User: The target is the transcriptional regulatory protein UhpA from an unclassified Janthinobacterium, possibly just one domain of it: MLARDPQAPAVAAPMLQQLFDLTQAEAQVAQALAQGSAIDSIATGASVSINTVKTHLHHIYDKTGTARQGELIALIHQSSGGAAWPIPH

The starting design is an 80-residue minibinder: PSPEERREARLRFARLILSITERMLRAIAEYKDRVDRAERSGEASPEIIAAARAYYRRNRRLRRKRRRKQRRRIAELLAA

Backbone model:
Amino acid sequence: MLARDPQAPAVAAPMLQQLFDLTQAEAQVAQALAQGSAIDSIATGASVSINTVKTHLHHIYDKTGTARQGELIALIHQSSGGAAWPIPH
Amino acid sequence: PSPEERREARLRFARLILSITERMLRAIAEYKDRVDRAERSGEASPEIIAAARAYYRRNRRLRRKRRRKQRRRIAELLAA
Repeated sequence: MLARDPQAPAVAAPMLQQLFDLTQAEAQVAQALAQGSAIDSIATGASVSINTVKTHLHHIYDKTGTARQGELIALIHQSSGGAAWPIPH
Repeated sequence: PSPEERREARLRFARLILSITERMLRAIAEYKDRVDRAERSGEASPEIIAAARAYYRRNRRLRRKRRRKQRRRIAELLAA
């Protein structure tokens, strides 16, 4: 049978919170990034500054063990049954 | 839903998180093998190899910690 719907339920904020020890705000930012939202769109949608979103990203990177957005997005997609880990740089 | 139904739903979610965590640890092991091969073949500089190792070791440590927490949570739910 096909895997679950590729939509957000498998990458829902509560799952990200538990998998990566994220706060609700951090998980919402991570979820939005994995769904393809740009940082400025996330800030506008949450009615916060871009600097606030970048602060969340700093904490997300620390808690997930990633250093850049592409690594984070790949990790989140892997948690939903996605591709293998990225190739070494 | 009954208390038993709520516990079973929590257990299913906890097992899903553990399953995902274990899959991530297997992927990290495969990545480690690729890094080791790249070092032996000379495909990448020592600096690139060191960075790749730091990256996966940190991620491996975080996932192992989550695995321990998740195993404990499942045990607690089963004992309830």

How does it sit on the target?

Reply: It uses two helices. All the structures and binding outcomes here are computed from models of the complex, not measured.

On binder helix 1, F13, I17, I20 and M24 cover a largely hydrophobic target patch made of M15, Q18, L19, F20, L75 and S79. Farther along, the binder's I28, Y31 and R34 meet the target loop around W85. Helix 2 is more polar: R58 and N59 hydrogen-bond to the backbone at target D62 and G65, while R66 and K69 form salt bridges with target D21. Each swap is made on the best design so far, the incumbent, and compared with it.

User: Any binding penalty from I20V?

Reply: Yes, a large predicted penalty. The binder's I20, on helix 1, nestles against target M15, L19 and S79, whereas the valine variant cannot be placed on the target with confidence. Valine is only one carbon smaller, which suggests that this spot needs isoleucine's full reach. The starting design remains the incumbent.

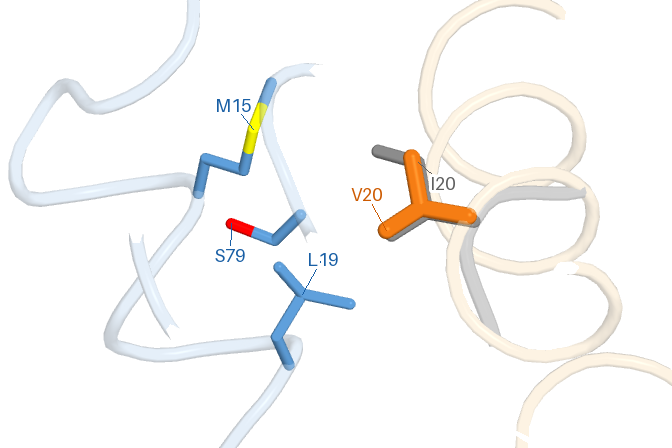
I20V laid onto the incumbent's pose by target M15, L19 and S79, with the old side chain gray, the new one orange and target residues blue. Dashes in these pictures mark polar contacts in a single prediction; the text goes by what most predictions agree on, which may be fewer bonds.

User: Which direction does the affinity move with A52L?

Reply: Nowhere much, by prediction. The binder's A52, on helix 2, only grazes target P88, and leucine finds no lasting partner there. Binder Y31 also slips away from target W85 and P88. The extra hydrophobic bulk seems to buy nothing at this edge of the interface, so alanine stays.

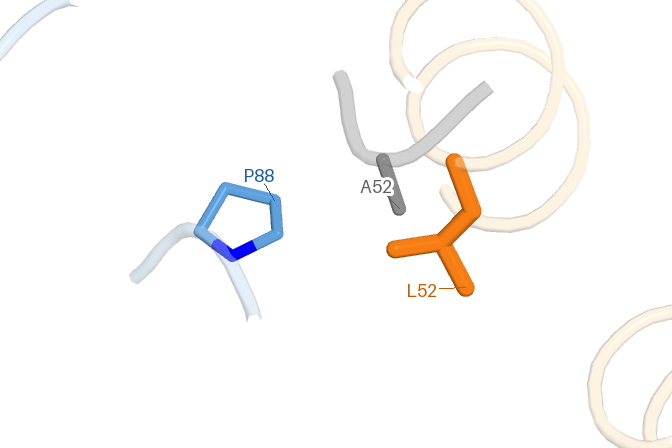
A52L beside target P88.

User: Is M24F likely to hurt the interaction?

Reply: Yes, it is predicted to hurt badly. The binder's M24, on helix 1, lies against target F20 and L75, and with phenylalanine the model settles on no reliable arrangement. Methionine can bend to fit between hydrophobic neighbors, while a broad, rigid ring probably cannot. The swap is dropped.

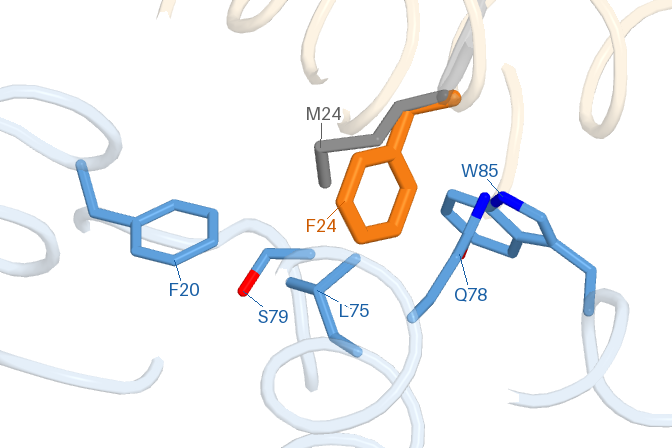
M24F laid onto the incumbent's pose near target F20, L75, Q78, S79 and W85.

User: With I28L, does the binder become less sticky toward the target?

Reply: No, it is predicted to become stickier, and this variant is the new incumbent. The contacts don't explain why. The binder's I28, on helix 1, rests against target W85, but leucine makes no consistent contact in this model, and binder Y31, Y55 and N59 lose their packing with W85 too. Leucine generally suits a helix better than isoleucine does, so the benefit might lie within the binder.

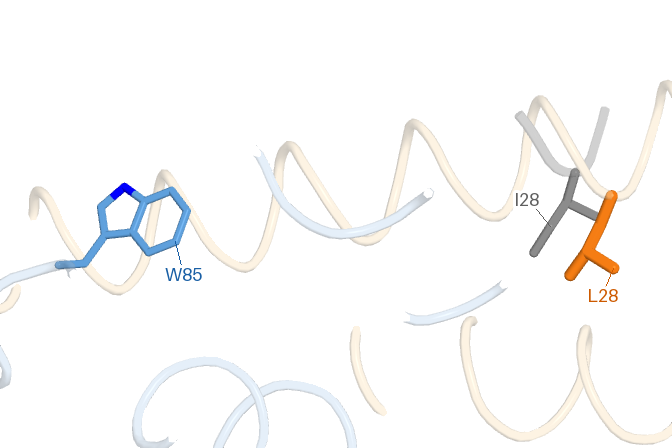
I28L beside target W85.

User: Does L62Y carry a binding penalty?

Reply: Yes, a heavy one is predicted. The binder's L62, on helix 2, sits against target T64, and the tyrosine variant has no dependable docking position. A likely reason is that the long aromatic side chain crowds a place where the helix runs close to the target. L62 stays.

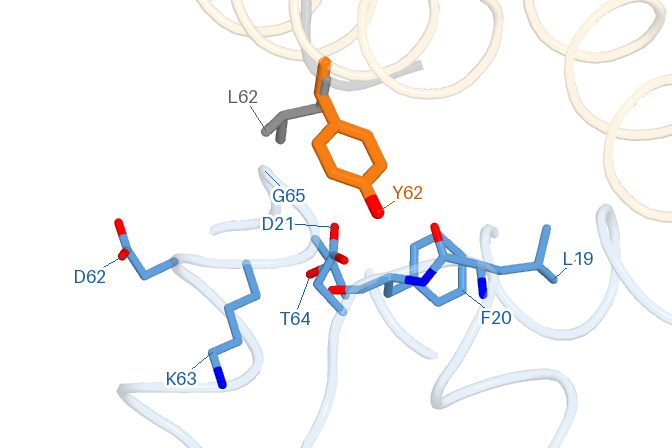
L62Y laid onto the incumbent's pose near target L19, F20, D21, K63, T64 and G65.

User: Which way does M24T move the affinity?

Reply: Sharply downward, in the prediction. In the incumbent, binder M24 reaches from helix 1 to target F20, L75 and S79; with threonine, the binding mode becomes uncertain. Threonine is short, branched and partly polar. Since phenylalanine also fares poorly, the site seems to need length and flexibility along with hydrophobicity. Methionine is kept.

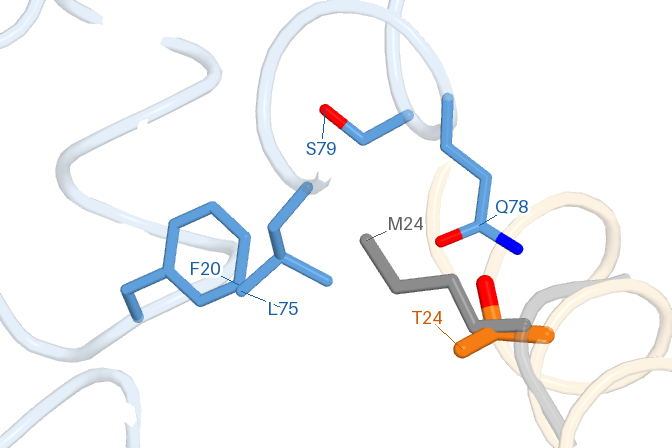
M24T laid onto the incumbent's pose near target F20, L75, Q78 and S79.

User: Should I expect I20W to harm the interaction?

Reply: Yes, the predicted harm is severe. Tryptophan replaces the helix 1 isoleucine that fits among target M15, L19 and S79, and no trustworthy complex emerges. With both smaller valine and much larger tryptophan faring so poorly, this looks like a closely sized pocket. The binder keeps I20.

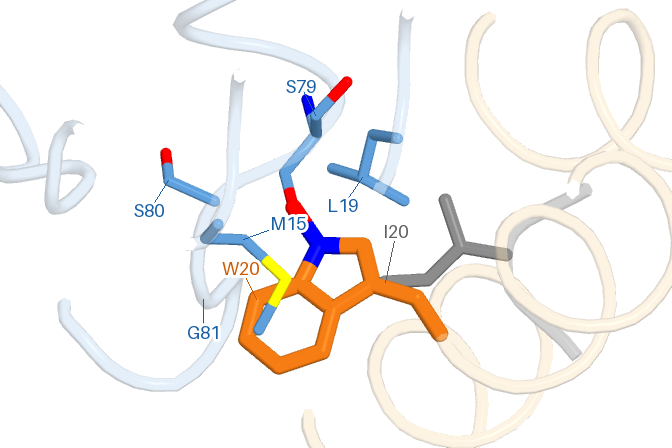
I20W near target M15, L19, S79, S80 and G81.

User: Is the R66Y variant less sticky?

Reply: No, it is predicted to be about equally sticky. The binder's R66, on helix 2, hydrogen-bonds to the backbone of target Q18 and forms a salt bridge with D21. Tyrosine instead bonds to the backbone of target F20 and K63 and leans against F20 and D21. Elsewhere, binder F13 picks up target P14, and binder Y55 trades target E71 for P88. The new contacts apparently offset the lost ones, and the incumbent keeps arginine.

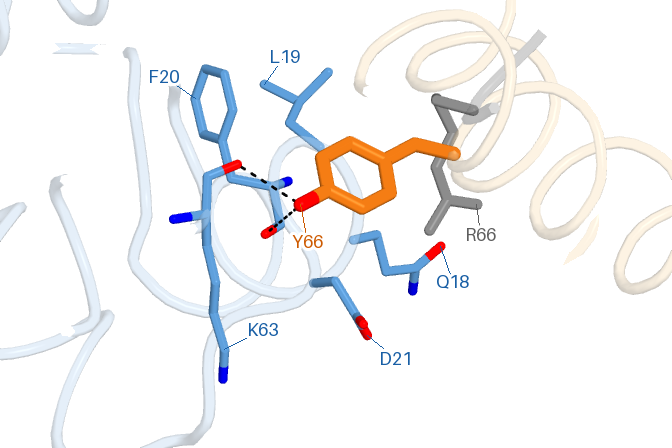
R66Y among target Q18, L19, F20, D21 and K63.

User: Any binding penalty from N59Q?

Reply: None; the prediction is a bonus. The binder's N59, on helix 2, touches target G65 and hydrogen-bonds to its backbone. Glutamine keeps that bond, adds one to the backbone of target T64 and reaches L75. Binder Y31 regains target W85 and binder A52 meets P88, although binder R63 loses a bond to the T64 backbone. The extra methylene plausibly puts the amide in a better position. The incumbent now carries I28L and N59Q.

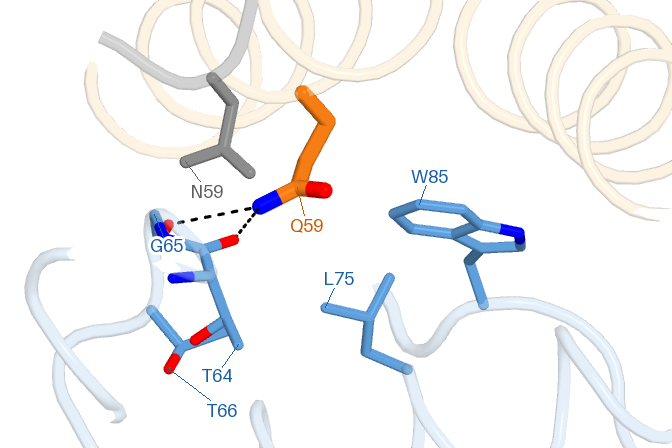
N59Q near target T64, G65, T66, L75 and W85.

User: Where does the affinity go with R63F?

Reply: Far downward, according to the model. The binder's R63, on helix 2, lies against target F20. Phenylalanine keeps that contact and adds target L19 and L75, but helix 1 loses ground: binder F13 parts from target M15, binder I20 from S79, and binder M24 from F20. The ring may be wedging into the patch that helix 1 needs, so a local gain costs the interface as a whole. R63 stays.

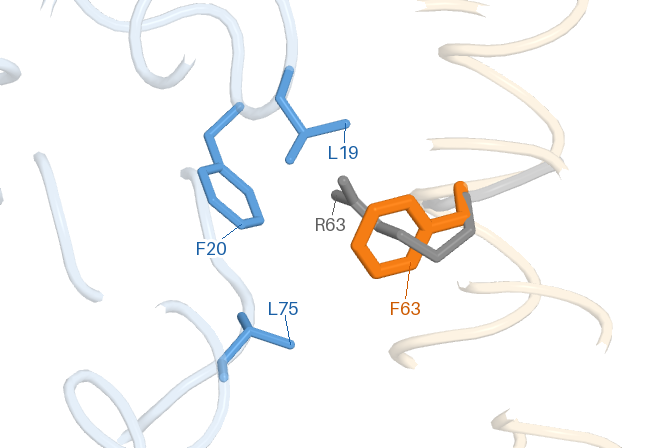
R63F against target L19, F20 and L75.

User: Is R12A likely to hurt?

Reply: No, the predicted interaction stays about the same. At this helix 1 position, neither arginine nor alanine keeps in touch with the target. Binder F13 loses target M15 and binder A52 loses P88, with little apparent cost. The arginine seems dispensable for the interface, but removing it brings no gain, so the incumbent stands.

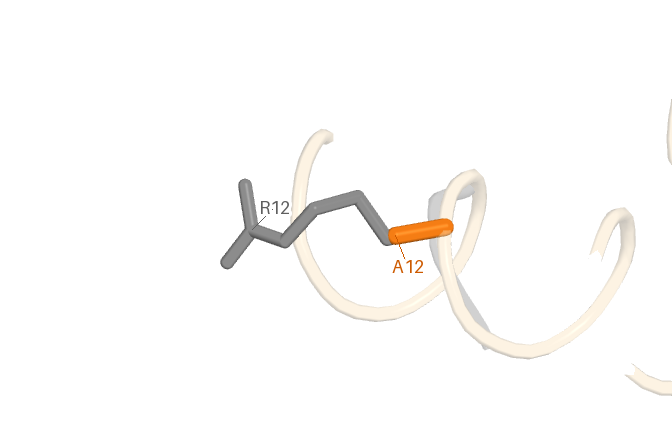
R12A, with no target residue close enough to be drawn.

User: Does L28V make the binder less sticky?

Reply: No, predicted stickiness is about level. In the current incumbent, binder L28 on helix 1 does touch target W85, and valine does too, while binder R34 loses its contact with target I87. The position appears to accept aliphatic side chains of different sizes. Valine is branched near the backbone like the original isoleucine, which weakens helix preference as an explanation for leucine's earlier gain. L28 is retained.

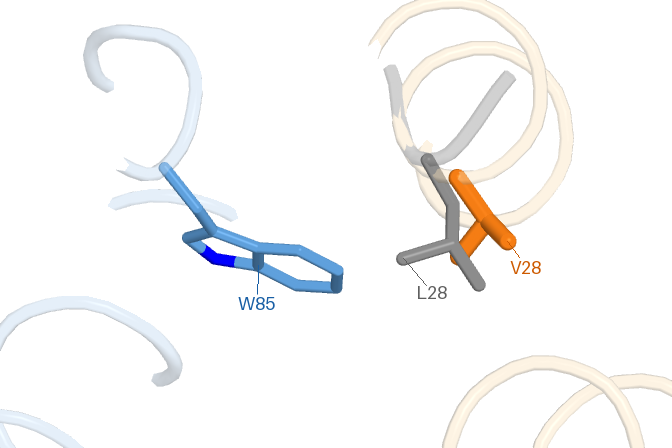
L28V beside target W85.

User: Is there a binding penalty for I17V?

Reply: None is predicted, and no bonus either. On binder helix 1, both isoleucine and valine contact target M15, Q18 and L19. The same trim is very costly one turn away at binder position 20, so position 17 probably has a looser fit. The incumbent keeps I17.

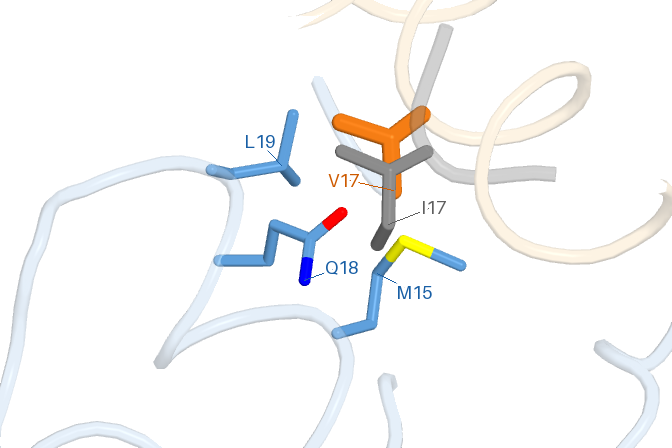
I17V against target M15, Q18 and L19.

User: Which direction does the affinity take with R66K?

Reply: Steeply downward, as modelled. From helix 2, the incumbent's R66 hydrogen-bonds to both the backbone and side chain of target Q18 and pairs with D21. Lysine keeps the positive charge, yet the model cannot place the variant securely. Since neutral tyrosine is tolerated, the need may be for a long side chain with a flat, hydrogen-bonding end, more than for charge alone. Arginine stays.

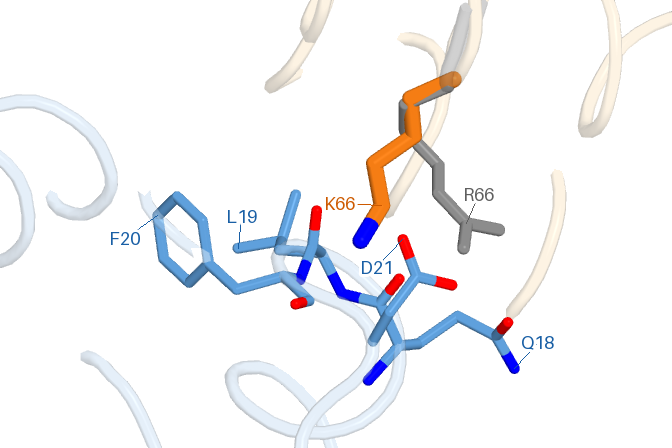
R66K laid onto the incumbent's pose near target Q18, L19, F20 and D21.

User: Would R58K hurt the interaction?

Reply: No, it is expected to stay much the same. The incumbent's R58, on helix 2, rests against target G65 and hydrogen-bonds to its backbone. Lysine keeps the touch but not the bond. Binder Y55 gains target P88, while binder Q59 loses L75. This arginine's hydrogen bond seems to contribute little, and the incumbent is unchanged.

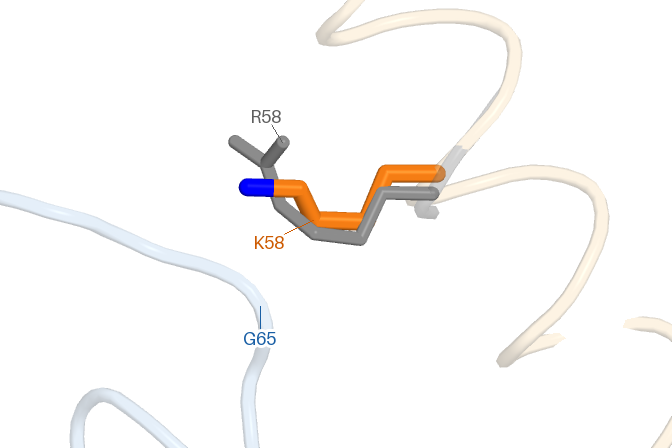
R58K beside target G65.

User: With R66E, does the binder lose stickiness?

Reply: Yes, it is predicted to be far less sticky, with no convincing bound arrangement. Binder R66 donates hydrogen bonds from helix 2 to target Q18 and pairs with D21. Glutamate is shorter, cannot donate those bonds, and would bring a negative charge up to D21, which probably repels it. The swap is discarded.

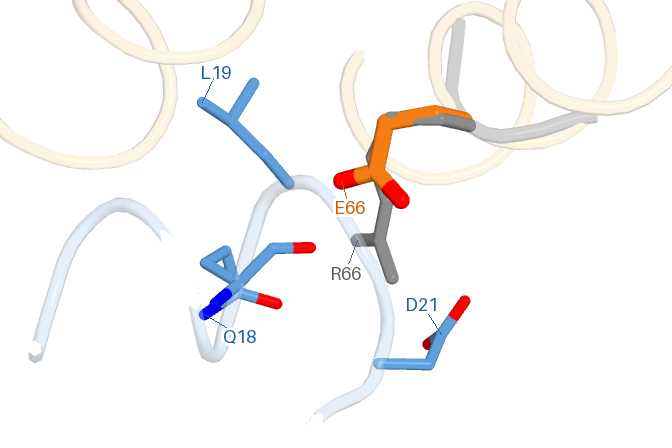
R66E laid onto the incumbent's pose near target Q18, L19 and D21.

User: Any penalty from Q59E?

Reply: Yes, a large predicted binding penalty. The binder's Q59, on helix 2, bonds to the backbone of target T64 and G65 and touches L75; with glutamate, the placement becomes unreliable. The shape is nearly identical, but glutamate lacks the amide NH2 that asparagine and glutamine can offer to backbone carbonyls. Burying a charge near L75 may add to the cost. Q59 stays.

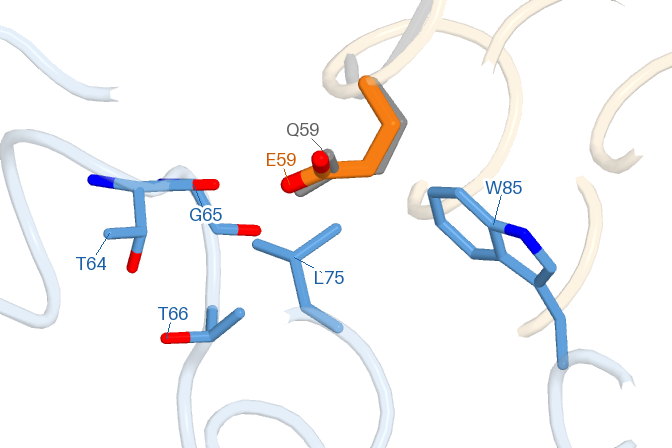
Q59E laid onto the incumbent's pose near target T64, G65, T66, L75 and W85.

User: Which way does the affinity move with R58I?

Reply: It stays roughly put in the prediction. Isoleucine on binder helix 2 still rests against target G65, without arginine's backbone hydrogen bond or its charge. Together with the lysine result, this suggests that simple contact is enough here. The incumbent keeps R58.

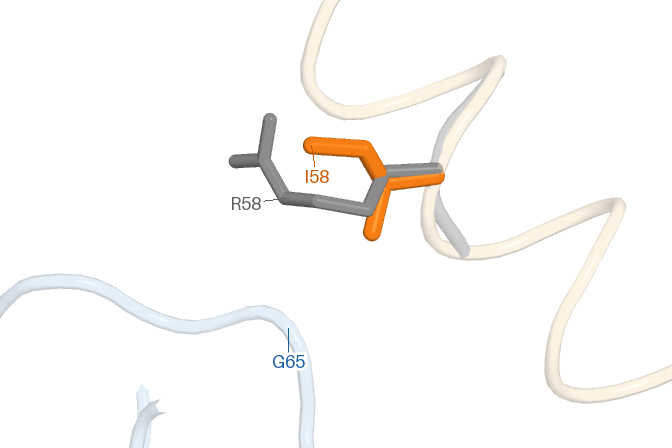
R58I beside target G65.

User: So which design is best overall?

Reply: The one carrying I28L and N59Q, which is predicted to bind far better than the start and has a confidently modelled interface.

Its sequence is: PSPEERREARLRFARLILSITERMLRALAEYKDRVDRAERSGEASPEIIAAARAYYRRQRRLRRKRRRKQRRRIAELLAA

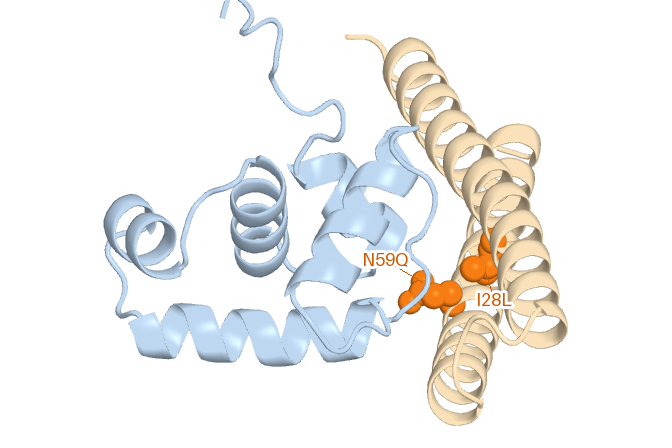
The whole final complex, with the target pale blue, the binder pale orange and the swapped side chains, L28 and Q59, as orange spheres.

User: What does this target want from a binder?

Reply: The predictions favor closely fitted hydrophobic side chains on helix 1: isoleucine at binder position 20 against target M15, L19 and S79, and flexible methionine at 24 against target F20 and L75. Near target W85, they prefer leucine to isoleucine at binder position 28 for unclear reasons, with valine about as good as leucine.

On helix 2, they favor hydrogen-bond donors that reach the target's backbone: glutamine at binder position 59 for target T64 and G65, and arginine at 66 for target Q18 and D21, with tyrosine a comparable alternative. Binder positions 12, 17, 52 and 58 tolerate the swaps tried, without predicted gain.

The changes to avoid, by these predictions, are shrinking or greatly enlarging binder I20, putting a short polar side chain at 24, adding aromatic rings at 24, 62 or 63, placing glutamate at 59 or 66, and treating lysine as a stand-in for R66.